Substitutions in a minibinder against an Lrp/AsnC family regulator

The starting design is a 66-residue minibinder that sets one helix and one strand against the leucine-responsive regulatory protein, a transcriptional regulator of the Lrp/AsnC family. All structures and outcomes here come from computational prediction of the interface, not from measurement.

Starting design: MTRKEMMLSILEQAKPFAPGLRAYFAEEKKKTGVEWTVVLSVIPNPAGLPDGDGLDIRFSIKKQPQ

Target: MSDAKMSMDRKDREIIRELQADGRMSNQELAAKVNLSPSPCLRRLRNLENEGIIKGYGVEVDAQAYGLPITVFARVELDKHSADVVSNFEQHIEFAEQVLECYVMTGVSDYLLKIVVADLHAYEVFVRKVLHPIGSIASIDTSFAYGTVKKTGIFPRI

Folding the sequences together gives this model.
């Protein structure tokens, strides 16, 4: 069997892009959009799901309407980089519901966190009750997103 | 809410924010001996435009060397 990464073809990518735009699309509609019959379309889709290429389905939600209008980007530096310190920090982040994304970064900061909160008081509490108590943080640089120019979940064509 | 309205809302919310964290870290210094610096920066017209009225708000905390 070929490597799954090397076996993905153009039709698979078209299916993915259509579903990234509308994850509730019926198989019949999807097949029509990618110029396949329903049966081979469904087979390709099931293969993508079973191989873990399609990791799941979600909904996009207006965060302000949900009650979390403030998006925060925090750059975090740790004071030590031993395996124990790194593992402890990452475990605490895993359980922090306010953190939607956390990336290990090249450059001067160790991590980039995307955080959502109801207001800046909630962010202050988050720093005091969640981040600082981890015990390994040397610095946090915080920037507030005050506008969204573009946010898309659809991959570019390749 | 416009970008300007959101930025002004953030600025107003940030005014008590830095004093609150400074008080917290003052207590931490008493407990642990470790000092932290809390900086709130408000930069008007960050793009440098002739008639710009934008604001940039940055917040940082940093452990001081011991």
């Amino acid at each position: 069997m070929s490597d799954a990464k090397m076996s993905m073809d153009r039709k698979d990518r078209e299916i993915i892009r259509e579903l990234q735009a509308d994850g509730r699309m019926s198989n019949q509609e999807l097949a029509a959009k990618v110029n396949l019959s329903p049966s081979p379309c469904l087979r390709r889709l099931r293969n993508l799901e079973n191989e873990g290429i399609i990791k799941g389905y979600g909904v996009e939600v207006d965060a302000q309407a949900y009650g979390l209008p403030i998006t925060v980007f925090a750059r975090v530096e740790l004071d030590k980089h031993s395996a124990d310190v790194v593992s402890n920090f990452e475990q605490h982040i895993e359980f922090a519901e306010q953190v939607l994304e956390c990336y290990v970064m090249t450059g001067v900061s160790d991590y980039l966190l995307k955080i959502v909160v109801a207001d800046l008081h909630a962010y202050e509490v988050f720093v005091r009750k969640v981040l600082h108590p981890i015990g390994s943080i040397a610095s946090i640089d915080t920037s507030f997103a005050y506008g969204t120019v573009k946010k898309t979940g659809i991959f570019p064509r390749i | 809410m416009t970008r300007k309205e959101m930025m002004l809302s953030i600025l107003e919310q940030a005014k008590p924010f830095a004093p609150g964290l400074r008080a917290y870290f003052a207590e931490e210094k008493k407990k642990t001996g470790v000092e932290w610096t809390v900086v709130l920066s408000v930069i008007p017209n960050p793009a440098g435009l002739p008639d710009g009225d934008g604001l940039d708000i940055r917040f940082s905390i940093k452990k001081q060397p011991q």

The binder's helix runs from target Tyr146 and Phe144, past Leu120 and Glu124, to Arg128 and His132. Its second strand pairs with a target strand, the backbones of binder Phe59, Ile61 and Lys63 hydrogen bonding to those of target Thr142, Ile140 and Ala138, respectively. Each step modifies the incumbent, the best design so far, and is compared with it. All substitutions are in the binder.

Step 1, Lys63 to Glu, is predicted to be deleterious. The lysine forms a salt bridge with target Asp79, and the variant cannot be placed on the target with confidence. Reversing the charge probably turns that attraction into repulsion. The starting design stays.

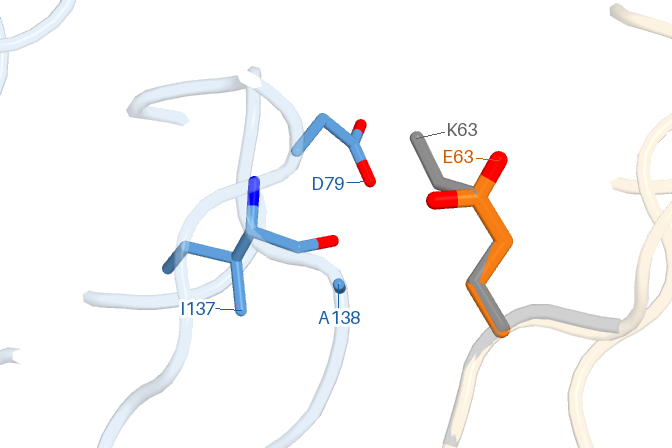
Lys63 to Glu is shown near target Asp79, Ile137 and Ala138, with the old side chain gray, the new one orange and target residues blue. In every panel, a dashed line is a polar contact in that particular model; a bond that most other predictions lack is treated as absent in the text.

Step 2 combines Phe59 to Gln with Lys63 to Phe and comes out far behind in the prediction. No reliable binding arrangement emerges. The pair removes both the ring lying against target Thr142 and the charge facing Asp79, and either loss could contribute.

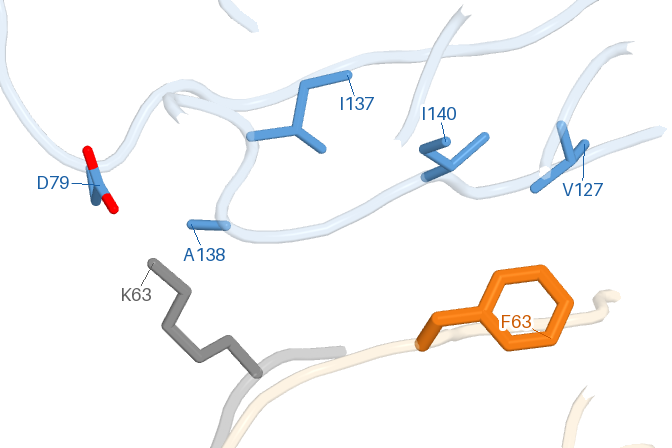
Lys63 to Phe is overlaid on the incumbent's pose, with target Asp79, Val127, Ile137, Ala138 and Ile140.

Step 3, Phe17 to Leu, is predicted to be strongly beneficial. Phenylalanine contacts target Leu120, Tyr123 and Glu124, whereas leucine keeps only Glu124 in this model. Elsewhere, binder Leu21 reaches target Val127 and binder Ser60 trades packing for a hydrogen bond with target Asp141, while binder Ile10 and Gln13 lose some packing. A smaller hydrophobic side chain may let the two helices settle together more comfortably. Leu17 is carried forward.

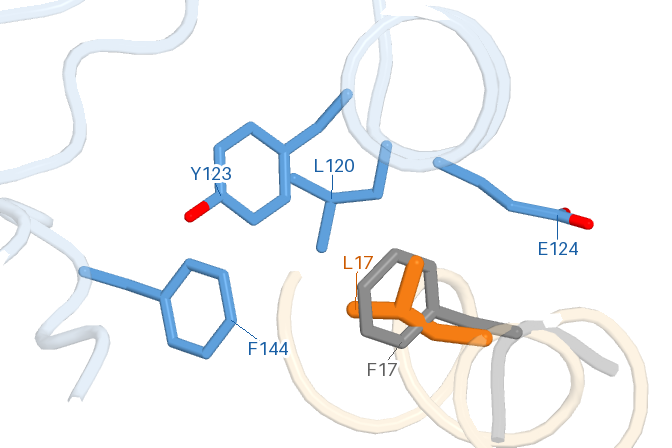
Phe17 to Leu is shown with target Leu120, Tyr123, Glu124 and Phe144.

In step 4, Ile57 to Glu and Phe59 to Arg together fall far behind in the prediction. Both original strand residues rest against target Phe144, and the variant's placement is uncertain. Charged groups are likely costly to bury against this aromatic surface.

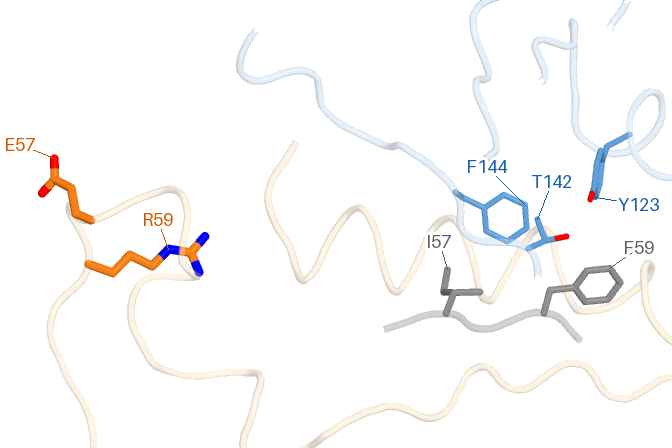
Ile57 to Glu and Phe59 to Arg are overlaid on the incumbent's pose, with target Tyr123, Thr142 and Phe144.

Step 5, Ile61 to Tyr with Lys63 to Phe, is predicted to be strongly deleterious. Binder Ile61 normally lies against target Ile140, and the variant yields no trustworthy model of the complex. Two rings may crowd the paired strands, and the charge that meets target Asp79 is again absent.

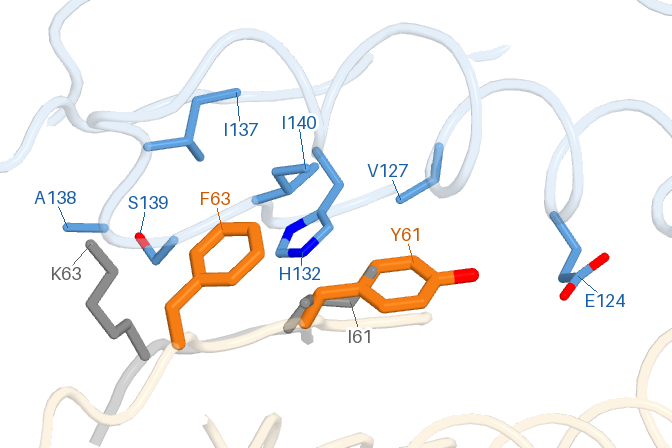
Ile61 to Tyr and Lys63 to Phe appear with target Glu124, Val127, His132 and Ile137 through Ile140.

Step 6 makes two substitutions in the helix, Ile10 to Val and Leu21 to Tyr, and comes out behind in the prediction. Position 10 still touches target Phe144, and position 21 still touches target Glu124, Val127 and Arg128. Binder Ser60 loses its hydrogen bond to target Asp141, but the contacts offer no clear explanation. Neither substitution is kept.

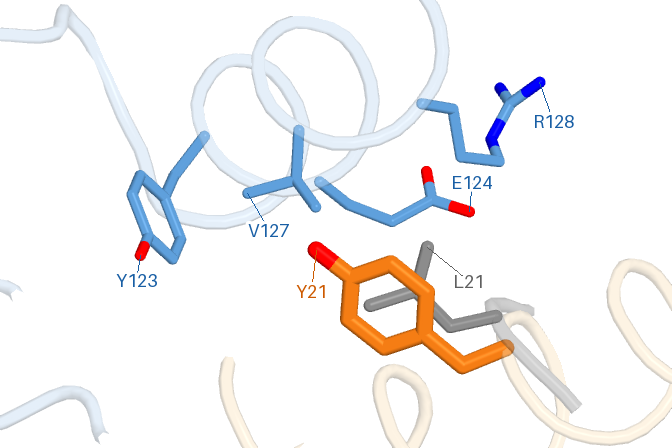
Leu21 to Tyr is shown with target Tyr123, Glu124, Val127 and Arg128.

With Gly48 to Leu and Ser60 to Ile, step 7 comes out far ahead in the prediction. The loop glycine has no consistent target contact, while leucine reaches target Tyr146. Ile60 gives up the serine's hydrogen bond and only grazes target Ile140 and Asp141. Binder Leu55 gains a backbone hydrogen bond to target Tyr146 and binder Arg58 a salt bridge with target Asp141, although the helix loses some contact with target Val127 and His132. Better burial of Tyr146 and the new polar links could explain the gain, but the two substitutions cannot be separated. Both enter the incumbent.

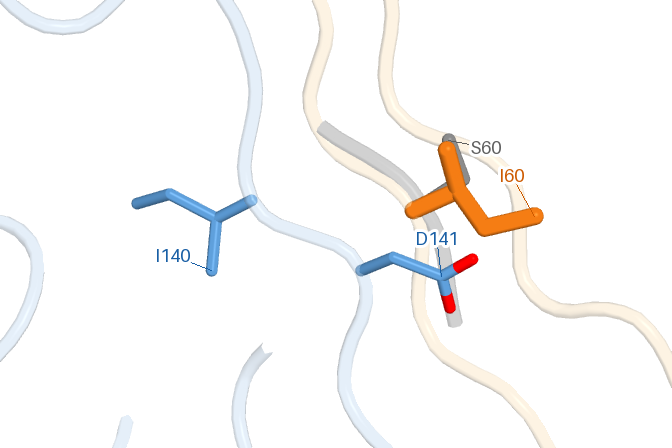
Ser60 to Ile is shown beside target Ile140 and Asp141.

Step 8, Tyr24 to Phe with Lys62 to Arg, is predicted to be neutral. Either ring at helix position 24 lies against target Arg128 and His132, suggesting that the hydroxyl is dispensable. On the strand, Arg62 keeps the contact with target Ser139 and adds a salt bridge with Glu77, without net benefit to the pair. The incumbent is unchanged.

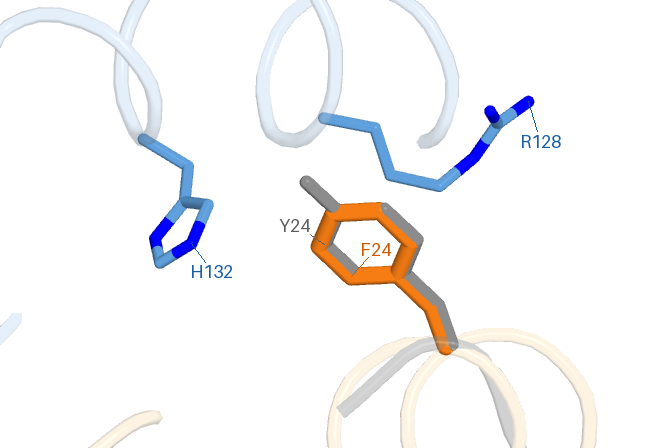
Tyr24 to Phe is shown with target Arg128 and His132.

For step 9, Arg3 to Ser with Arg58 to Tyr, the predicted effect is deleterious. Ser3 still touches target Tyr146, but Tyr58 forfeits the salt bridge with target Asp141 and merely brushes Thr142. The backbone hydrogen bond to Tyr146 also shifts from binder Leu55 to Leu48. The lost charge pair is a plausible cause, though the shorter residue 3 may also matter.

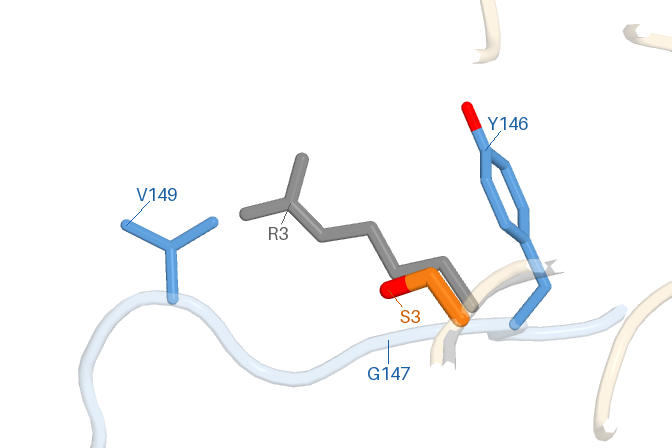
Arg3 to Ser appears with target Tyr146, Gly147 and Val149.

Step 10, Met7 to Tyr, lands far behind in the prediction. Both side chains contact target Tyr146, but with tyrosine, binder Leu55 loses its backbone hydrogen bond to that residue and binder Ile57 leaves target Phe144. Renewed helix contacts with target Val127 and His132 do not compensate. A rigid ring may displace the start of the binder's second strand where flexible methionine fits.

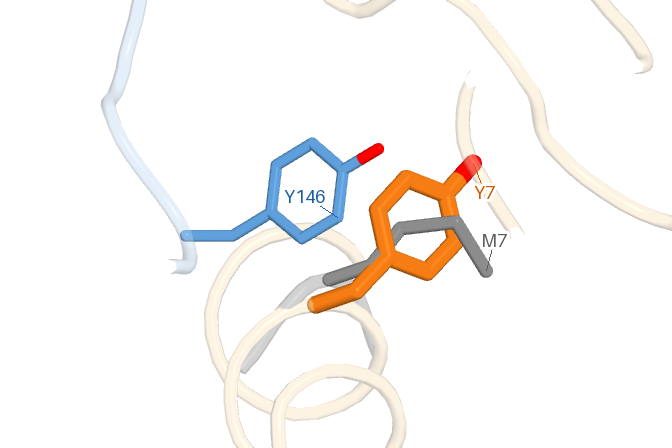
Met7 to Tyr is shown beside target Tyr146.

Step 11 introduces Tyr24 to Pro and Arg58 to Pro and is predicted to be strongly deleterious. The ring against target Arg128 and His132 and the charge facing Asp141 are removed, and the binder has no dependable placement. Proline lacks a backbone amide hydrogen, so it may also disrupt both helix and strand.

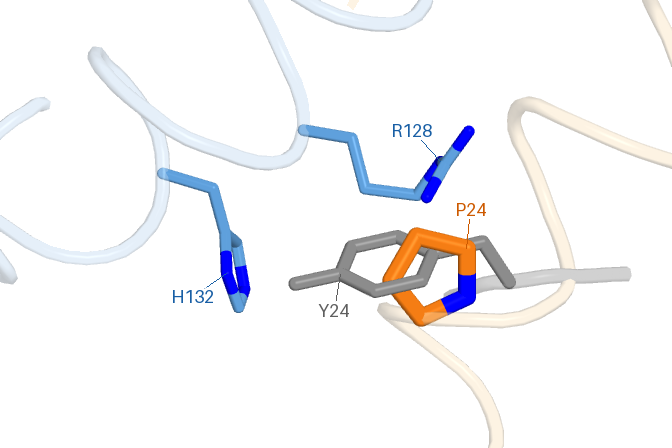
Tyr24 to Pro is shown with target Arg128 and His132.

In step 12, Asp56 to Tyr comes out behind in the prediction. This strand aspartate only skims target Tyr146, and tyrosine finds no lasting partner on the target. Farther away, binder Leu17 loses a contact with target Leu120 that is present in the incumbent. These small changes do not readily explain the result.

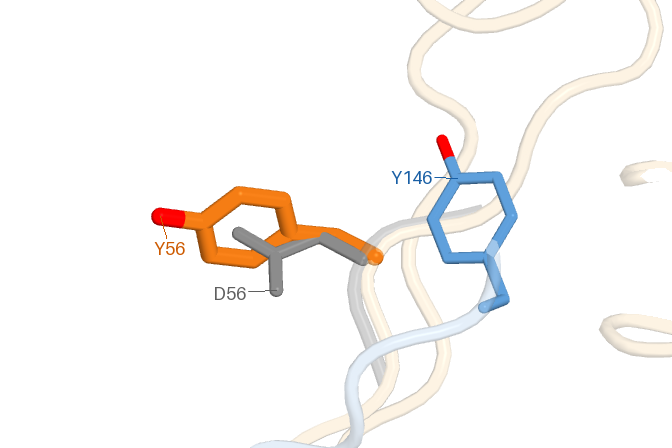
Asp56 to Tyr appears with target Tyr146.

Step 13, Ala18 to His with Leu21 to Met, comes out level in the prediction. Neither residue at position 18 engages the target steadily. Met21 keeps target Glu124 and exchanges Arg128 for Val127, consistent with one flexible hydrophobic side chain standing in for another. The incumbent is retained.

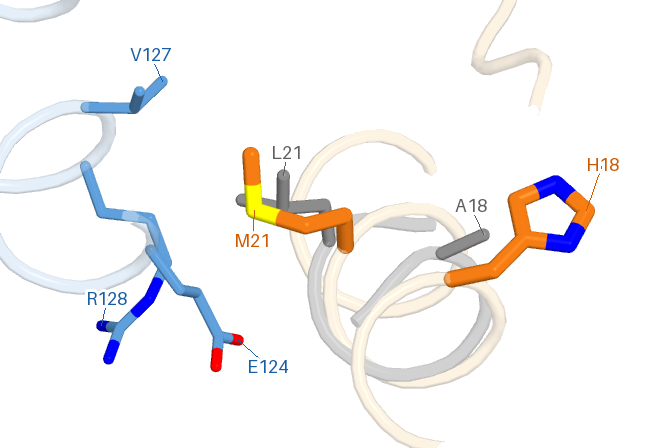
Ala18 to His and Leu21 to Met are shown with target Glu124, Val127 and Arg128.

Step 14 pairs Tyr24 to Phe with Phe59 to Leu and is predicted to be beneficial. Phe24 preserves the contacts with target Arg128 and His132. Leu59 keeps the backbone pairing with target Thr142 but loses the packing and an additional hydrogen bond there. Binder Leu21 and Glu28 regain target Val127 and His132, respectively, while binder Trp36 leaves target Ala138. Since Phe24 was part of a neutral pair earlier, the smaller residue 59 may be easing the fit, although it is not tested alone. Both substitutions are carried forward.

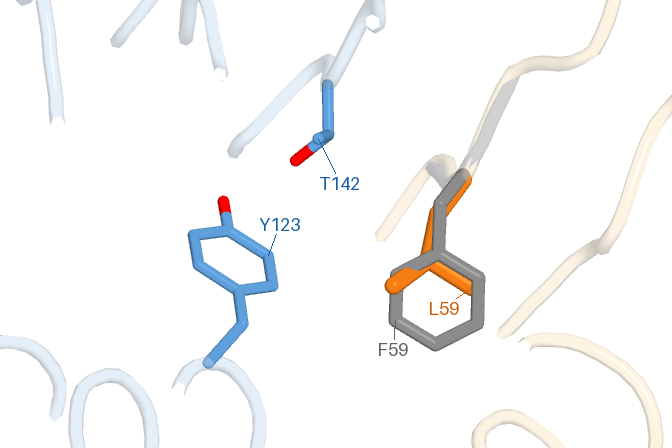
Phe59 to Leu is shown with target Tyr123 and Thr142.

Step 15, Lys62 to Arg alone, is predicted to be neutral. Lysine lightly touches target Ala138 and Ser139, while arginine sits more closely against Ser139, this time without a salt bridge to Glu77. The two positive side chains appear interchangeable, and Lys62 stays.

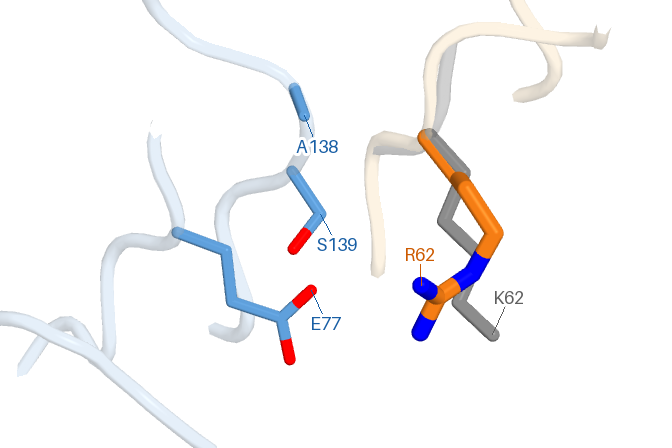
Lys62 to Arg appears with target Glu77, Ala138 and Ser139.

Step 16, Leu17 to His with Ile61 to His, comes out far behind in the prediction. His17 retains target Leu120 and Glu124 and adds hydrogen bonds to Glu124 and the backbone of target His121. His61 keeps its backbone pairing with target Ile140 and also packs against it. The added contacts do not account for the outcome, but burying polar rings at these sites may cost more than the hydrogen bonds return.

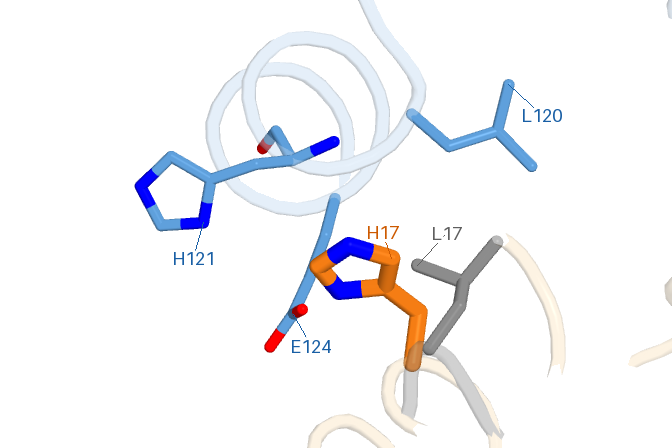
Leu17 to His is shown with target Leu120, His121 and Glu124.

The best design overall is that of step 14, which is far ahead of the start in the prediction and has a confidently modelled interface. It carries Phe17 to Leu, Tyr24 to Phe, Gly48 to Leu, Phe59 to Leu and Ser60 to Ile.

Final design: MTRKEMMLSILEQAKPLAPGLRAFFAEEKKKTGVEWTVVLSVIPNPALLPDGDGLDIRLIIKKQPQ

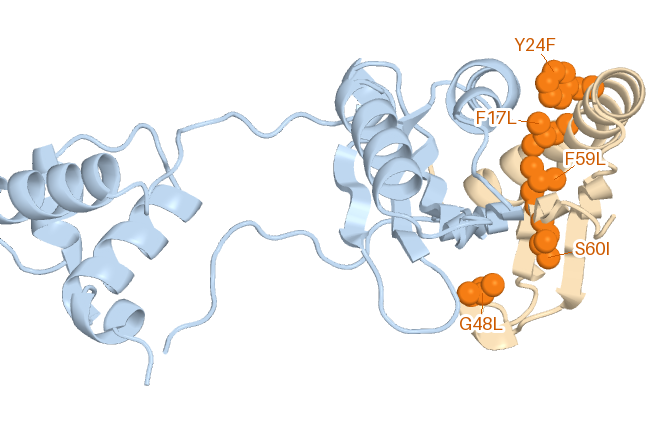
The whole final complex is shown with the target pale blue, the binder pale orange and the side chains that differ from the start as orange spheres.

Against this target, the predictions favor a binder strand that pairs with target Ala138, Ile140 and Thr142 and carries aliphatic side chains at binder positions 57, 59 and 61. They favor positive charge at binder 63, facing target Asp79, and less certainly at 58, facing target Asp141. Around target Phe144 and Tyr146, the preferred design places Met7, Ile10 and Leu48, the last tested only together with Ile60. Along the target helix, it has leucine at binder 17, leucine or methionine at 21, and an aromatic ring at 24 against target Arg128 and His132. Binder position 62 accepts lysine or arginine.

The predictions disfavor tyrosine at binder 7 or 56, phenylalanine at 17 and glutamate at 63. On the evidence of paired substitutions, they also disfavor polar or charged residues at 17, 57, 59 and 61, tyrosine at 21, and proline within the helix or strand. Throughout, suitable size and chemistry appear to matter more than additional contacts.